# Varying a nanobody against a mussel R-type lectin

The starting design was a 121-residue nanobody (VHH) directed at the GM1b/asialo-GM1 oligosaccharide-binding R-type lectin from Brachidontinae. All structures and binding outcomes described here were predicted by computer, and none was measured in an assay.

Target sequence: MSSVTIGKCYIQNRENGGRAFYNLGRKDLGIFTGKMYDDQIWSFQKSDTPGYYTIGRESKFLQYNGEQVIMSDIEQDTTLWSLEEVPEDKGFYRLLNKVHKAYLDYNGGDLVANKHQTESEKWILFKAY

Starting nanobody: QLQLVESGGGLVQAGGSMRLSCAASGTTNIVLMGWHRQAPGKQRELVARIFFGNIYYDDSVKGRFTISRDNTKNTVYLQMNSLKVEDTAVYYCAAISPDALPGAIIPDLYWGQGTQVTVSS

Here is the predicted structure of the unmutated complex.
């Protein structure tokens, strides 16, 4: 299995301005509206499956397993996401899980997934330097 | 392409006020504008940001600094009141535009050259 890294990026929510993060030391995955920290920088990579990407940090992959958004040690179909551009908000994307057909969302400080399209599912990915 | 030009920095006494401006050119679709600062020997840190209706301030500047944006001029401002010596830093304007690189899925965070703010006691 091979992926080509497109870039290191922040993943920021249009609704609350929060950025997705994963902190390995605390094993803490969520969204944070405060300062920009290194645990908010993700590797966004093409997967071997055309049209799908992995979203990685600390050698782990963002996953939706059908119940929870969590980190996985391995790349697998539940760690694959496609980008669905929001027509009314250029540059913003919904992130659609390949297996479960659910969109990355947030609830409070947590990342969640939701099969319905909502306003809280609009993300901009922008390069970290 | 996207260019950011800061102005308004300089020397000011503690307790004083200063207004920074950052004019953006090269695109009209800017979804994030903000200010970062870097004090000597420290890492660059986010001070204030406007992101599509969301305004953020660092705790160290809340109540003293005000960020605002004039969309007709594509300009962001930082009004800094009750300045303290610890506010001394180079202040950088930052912006995100989805249109800045045609065909790019992941746009860059663009930076100005920075403007020095020095607060003397």
């Amino acid at each position: 299995m091979s992926s080509v890294t497109i870039g290191k990026c922040y993943i920021q929510n249009r609704e609350n301005g929060g950025r997705a993060f994963y902190n390995l030391g605390r094993k803490d995955l969520g969204i944070f509206t405060g300062k920009m920290y290194d645990d908010q920088i993700w590797s966004f990579q093409k997967s071997d499956t055309p049209g799908y990407y992995t979203i990685g940090r600390e050698s782990k992959f963002l996953q939706y397993n059908g119940e929870q958004v969590i980190m996985s040690d391995i790349e697998q179909d539940t760690t694959l996401w496609s980008l669905e551009e929001v027509p009314e908000d250029k540059g913003f994307y919904r992130l659609l899980n390949k297996v479960h057909k659910a969109y990355l969302d947030y609830n409070g400080g947590d990342l969640v997934a939701n099969k319905h399209q909502t306003e809280s599912e609009k993300w901009i990915l922008f390069k970290a330097y | 392409q996207l260019q950011l030009v800061e102005s308004g920095g300089g020397l000011v006494q503690a307790g004083g006020s200063m207004r920074l401006s950052c004019a953006a050119s090269g695109t009209t679709n800017i979804v994030l504008m903000g200010w970062h600062r870097q004090a000597p020997g420290k890492q660059r840190e986010l001070v204030a940001r406007i992101f599509f209706g969301n305004i953020y301030y660092d705790d160290s500047v809340k109540g003293r600094f005000t960020i605002s944006r004039d969309n007709t001029k594509n300009t962001v401002y930082l009004q800094m009141n009750s300045l303290k010596v610890e506010d001394t830093a180079v202040y950088y304007c930052a912006a995100i535009s989805p249109d800045a690189l045609p065909g790019a899925i992941i746009p860059d965070l663009y930076w100005g050259q920075g403007t020095q703010v020095t607060v003397s006691s």

Residues are numbered sequentially along each chain, not by an antibody scheme. In CDR2, the nanobody's F51 lay among target residues Q12, N13, R14, G17, F92 and I124, while its D58 formed a salt bridge with target K35. CDR3 ran along the target's C-terminal strand, touching L125, F126 and K127, and its D99 and D108 paired with target K90 and K127, respectively. V31 in CDR1 met target F92, and framework L46 met target M36.

Each round made one substitution in the parent sequence, meaning the best design up to that point, and was judged against it.

## Round 1: N29->E

Glutamate replaced N29 in CDR1, which only grazed target K90. Predicted binding was about the same, and the parent sequence was kept. E29 also made just a glancing contact with K90, so the opposite charges probably met too loosely to matter.

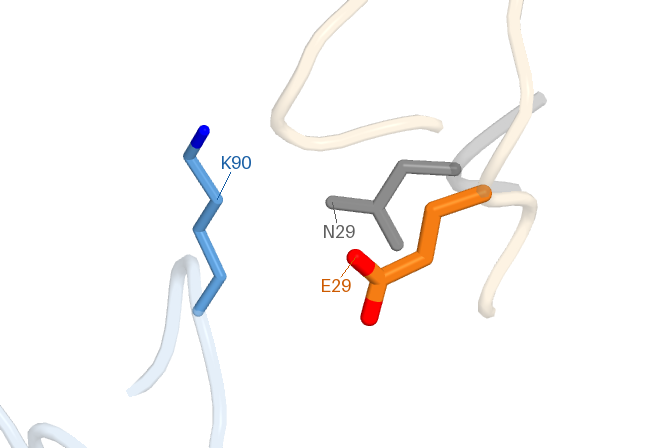
N29->E beside target K90, with the old side chain in gray, the new one in orange and the target in blue. The close-ups each come from a single predicted structure, whose polar contacts are dashed; some don't hold up in repeat predictions, and the text doesn't count them.

## Round 2: N54->I

N54 in CDR2, which touched target N16 and hydrogen-bonded to the backbone of target E15, became isoleucine. The variant ranked level with the parent sequence and was set aside. I54 still touched N16 but lost the hydrogen bond, suggesting that this bond contributed little.

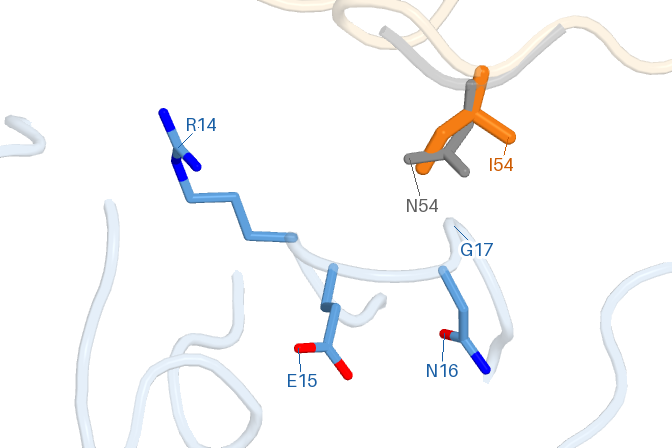
N54->I with target R14, E15, N16 and G17.

## Round 3: I105->L

In CDR3, I105 rested against target L83 and Y93 and was changed to leucine. The predicted effect was neutral, so isoleucine stayed. L105 reached target Y53 and L83, apparently trading one aromatic neighbour for a comparable one.

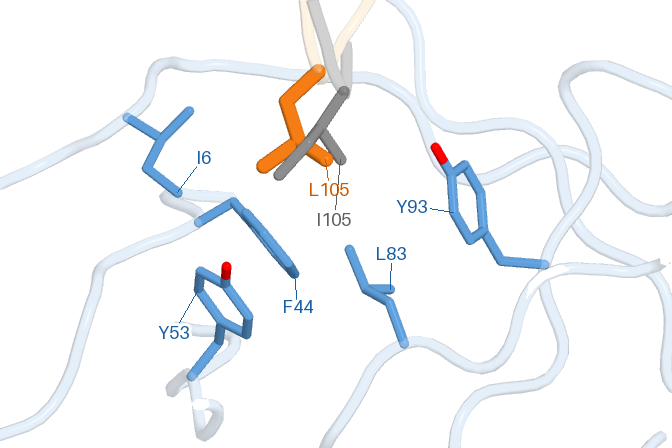
I105->L among target F44, Y53, L83 and Y93.

## Round 4: I106->R

Arginine took the place of I106, a CDR3 residue surrounded by target C9, F44, L125, F126 and K127. Predicted binding was far weaker, and the substitution was dropped. The variant could not be placed reliably on the target, leaving its contacts unknown. A long, charged side chain probably fitted poorly into this largely hydrophobic site.

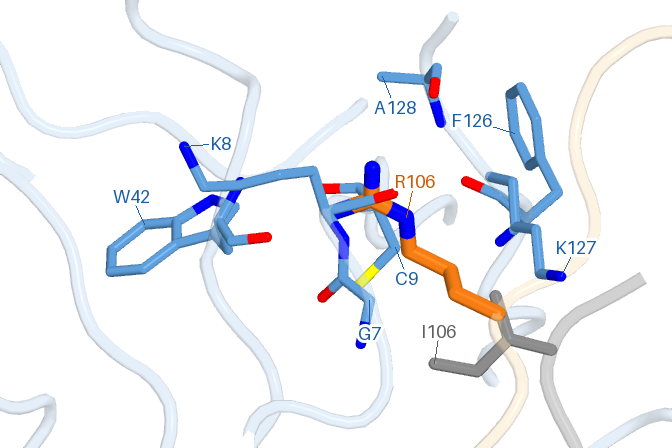
I106->R laid onto the parent's pose, with target residues including C9, W42, F126 and K127.

## Round 5: G53->K

G53 in CDR2, which had no consistent contact with the target, became lysine. The variant ranked higher and became the parent sequence. K53 found no lasting partner either, so the contacts do not explain the gain. One possibility is that replacing flexible glycine steadied the loop.

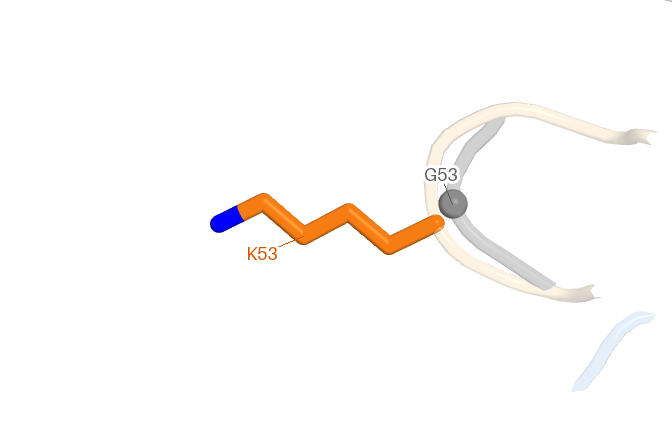
G53->K, with no target residue near enough to be drawn.

## Round 6: D108->Y

Tyrosine replaced D108, the CDR3 residue that formed a salt bridge with target K127. The ranking hardly moved, and aspartate was retained. Y108 leaned against K127, while the nanobody's N54 lost its hydrogen bond to target E15. Contact between the ring and the lysine may have made up for the missing charge pair.

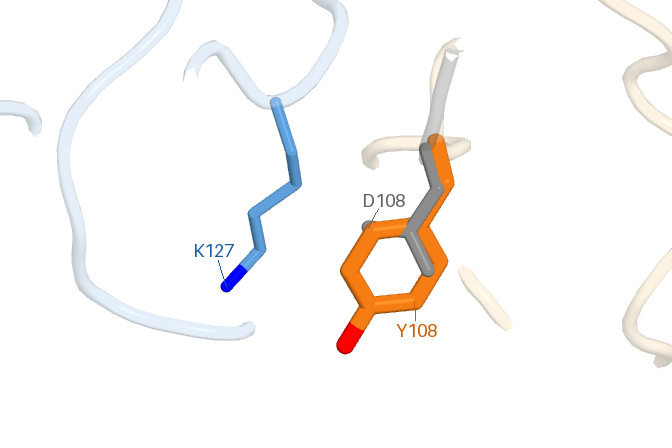
D108->Y next to target K127.

## Round 7: I106->E

I106 of CDR3, in contact with target C9, F44, L125, F126 and K127, was changed to glutamate. The predicted effect was strongly negative, and isoleucine stayed. E106 touched target T5, F126 and K127 but no longer C9, F44 or L125. Since both charge signs fared badly here, the likely cause was the cost of putting any charge among nonpolar groups.

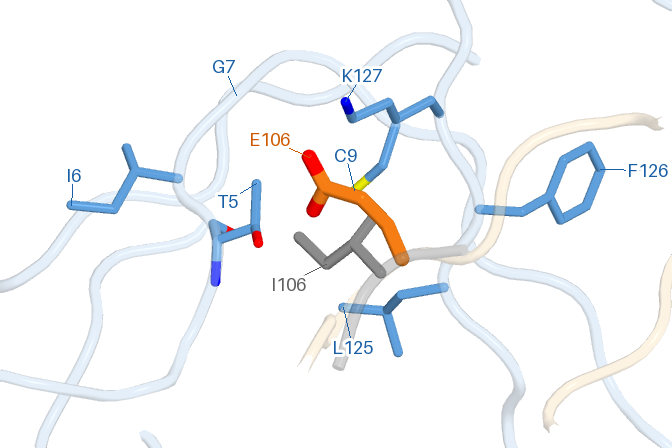
I106->E with target residues including T5, C9, L125, F126 and K127.

## Round 8: N54->D

Aspartate replaced N54 of CDR2, which lay against target N16 and bonded to the E15 backbone. This variant ranked far lower and was discarded. D54 only brushed target N16 and G17. Isoleucine had lost the same hydrogen bond without penalty, so the negative charge is the likelier culprit, perhaps repelled by E15 or nearby backbone oxygens.

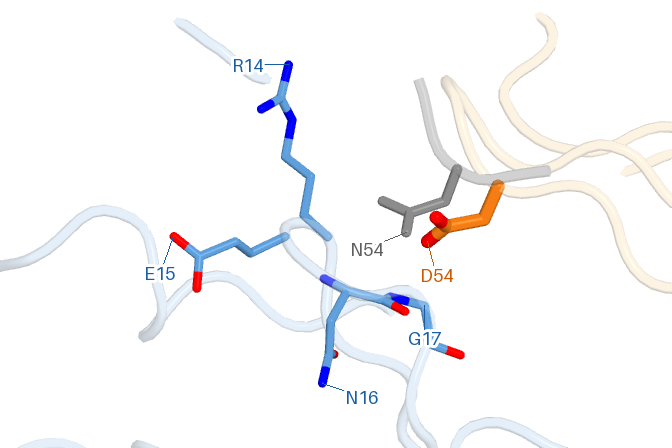
N54->D alongside target residues R14 to G17.

## Round 9: F52->V

F52 in CDR2, then touching target R14 and F92, became valine. Predicted binding was stronger, and V52 joined K53 in the parent sequence. Valine kept the R14 contact but not the one with F92, so no new contact accounts for the result. The smaller, beta-branched side chain may have suited the loop better.

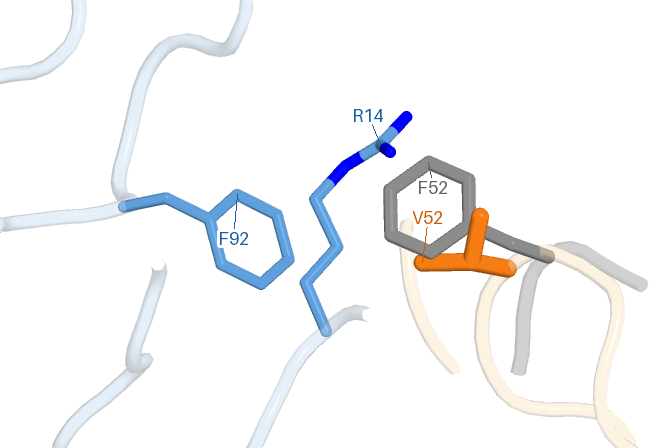
F52->V with target R14 and F92.

## Round 10: N54->Y

Tyrosine was put in place of CDR2's N54, which in this parent sequence simply rested on target N16. The substitution was expected to hurt and was not kept. Y54 touched target E15, N16 and G17 and hydrogen-bonded to the E15 backbone, but the nanobody's L46 and V52 lost hold of target M36 and R14, respectively. The bulky ring may have won its contacts by shifting the rest of the interface.

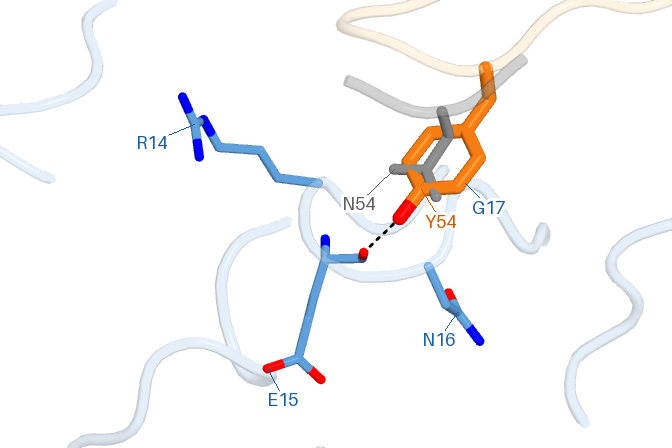
N54->Y near target R14, E15, N16 and G17.

## Round 11: P107->L

Leucine replaced P107 in CDR3, which touched target F126 and shared a backbone hydrogen bond with target K127. The predicted effect was positive, and L107 was carried forward. Its side chain met target I124, and its backbone bonded to both L125 and K127. The nanobody's I105 and I106 also gained contact with target F44 and G7, respectively. Proline has no backbone NH to donate, so replacing it probably let CDR3 pair more fully with the target strand.

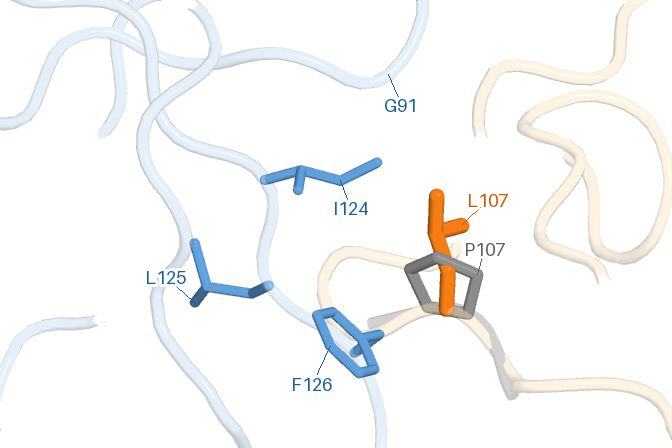
P107->L with target G91, I124, L125 and F126.

## Round 12: D99->Y

D99 in CDR3, the salt-bridge partner of target K90, became tyrosine. Predicted binding was essentially unchanged, and the parent sequence stood. Y99 lay against K90, suggesting that, as at position 108, a ring could serve about as well as an acid beside a lysine.

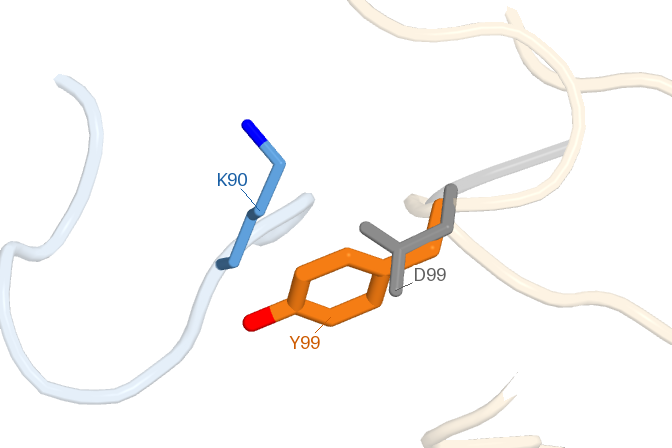
D99->Y beside target K90.

## Round 13: A100->G

Glycine replaced A100, a CDR3 residue with no persistent target contact. The two designs ranked alike, so alanine remained. G100 did not engage the target either, and the lost methyl group seemingly mattered little.

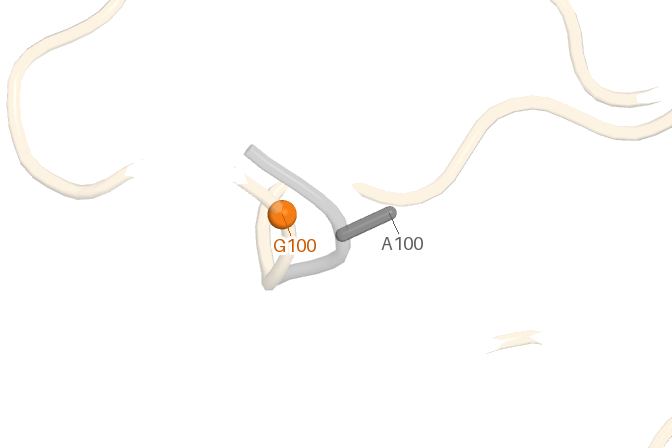
A100->G, with no target residue within drawing range.

## Round 14: R49->S

R49 in CDR2, whose positive charge sat near that of target R19, was changed to serine. This was expected neither to help nor to hurt, and it was not adopted. S49 had no regular target contact, and the salt bridge from nanobody D58 to target K35 disappeared. Either the repulsion was mild or its relief was offset elsewhere.

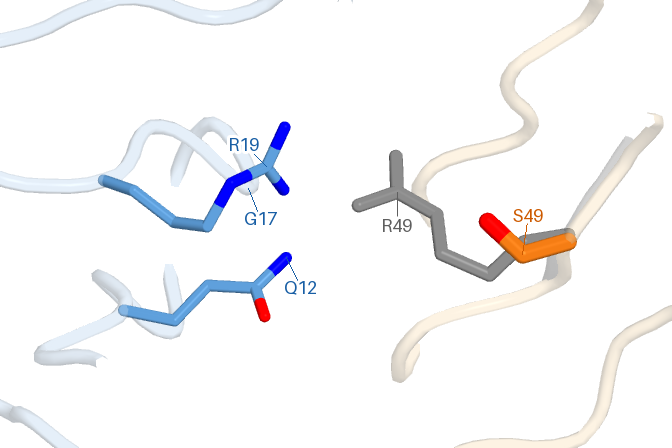
R49->S with target Q12, G17 and R19.

## Round 15: I105->M

Methionine replaced I105 of CDR3, which by now touched target F44, Y53 and L83. The predicted effect was negligible, leaving isoleucine in place. M105 met target Y53, L83 and Y93. Together with the leucine result, this suggests a patch that accepts several hydrophobic shapes.

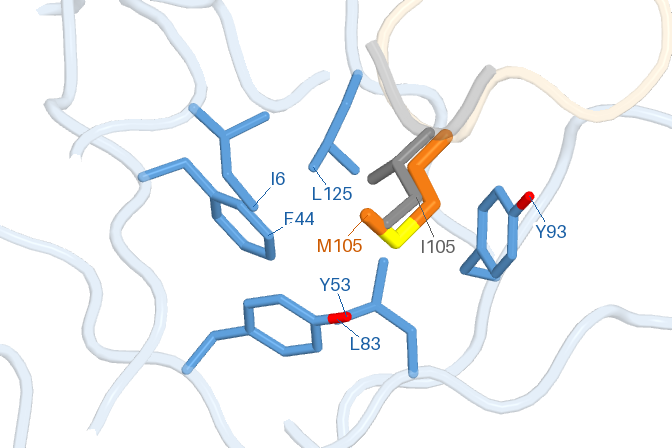
I105->M among target residues including F44, Y53, L83 and Y93.

## Round 16: V52->I

V52 in CDR2, which contacted both target R14 and F92 in this parent sequence, became isoleucine. The variant ranked about the same, and valine was kept. I52 had the same neighbours, so its extra carbon apparently added little. The bridge from nanobody D58 to target K35 was again lost at no evident cost.

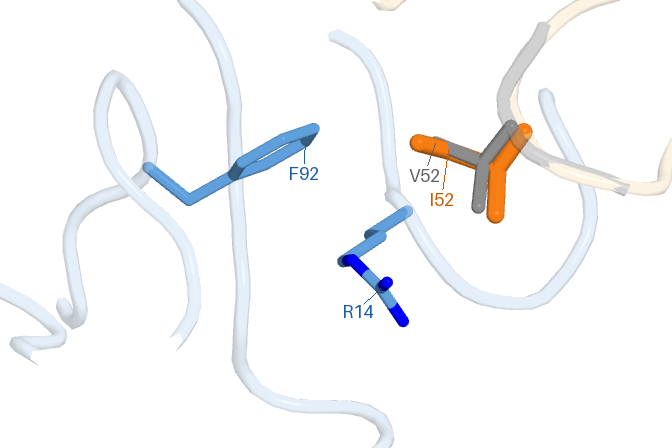
V52->I next to target R14 and F92.

## Round 17: A100->S

Serine was substituted for A100 of CDR3, which still had no stable partner on the target. Predicted binding held level, and the parent sequence was retained. S100 likewise made no lasting contact, consistent with a position outside the interface.

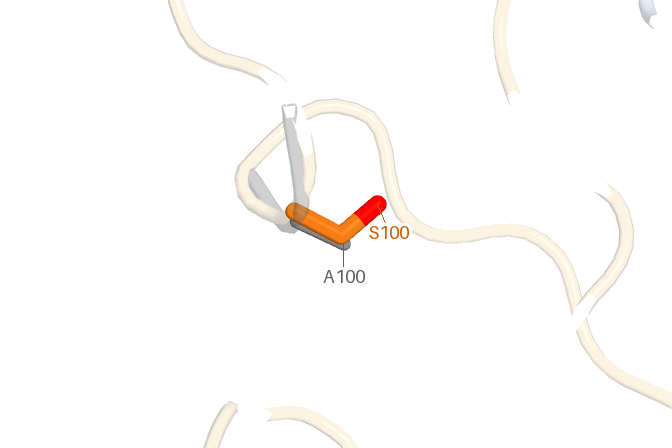
A100->S, with no target residue close enough to show.

## The design with F52->V, G53->K and P107->L

The best design overall combined these three substitutions and ranked far higher than the start, with a confidently predicted interface.

Final nanobody: QLQLVESGGGLVQAGGSMRLSCAASGTTNIVLMGWHRQAPGKQRELVARIFVKNIYYDDSVKGRFTISRDNTKNTVYLQMNSLKVEDTAVYYCAAISPDALPGAIILDLYWGQGTQVTVSS

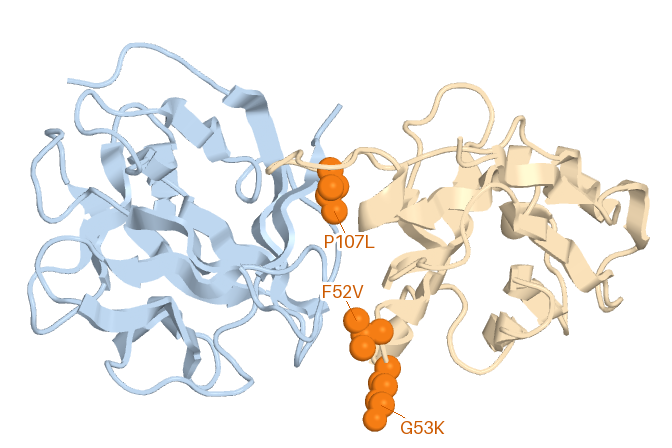
The final complex, with the target in pale blue, the nanobody in pale orange and the side chains of V52, K53 and L107 as orange spheres.

## What this target wants from a binder

The predictions favor a CDR3 that lies along the target's C-terminal strand. At binder position 106 they favor hydrophobic isoleucine, set among target C9, F44, L125 and F126. At 107, leucine is preferred to proline, probably because it adds a backbone bond to target L125 while touching I124. Position 105 accepts isoleucine, leucine or methionine against the patch around target L83.

In CDR2, the modelled interface keeps F51 in broad contact with the target, although that residue was never varied. Next to it, the predictions favor valine or isoleucine over phenylalanine at 52, lysine over glycine at 53, and a modest, uncharged side chain such as asparagine or isoleucine at 54, facing target N16.

The binder's salt bridges appear individually replaceable, and the substitutions tried at 29, 49 and 100 made little predicted difference. The choices to avoid most are a charge of either sign at binder position 106 and aspartate at 54, followed by a bulky tyrosine at 54.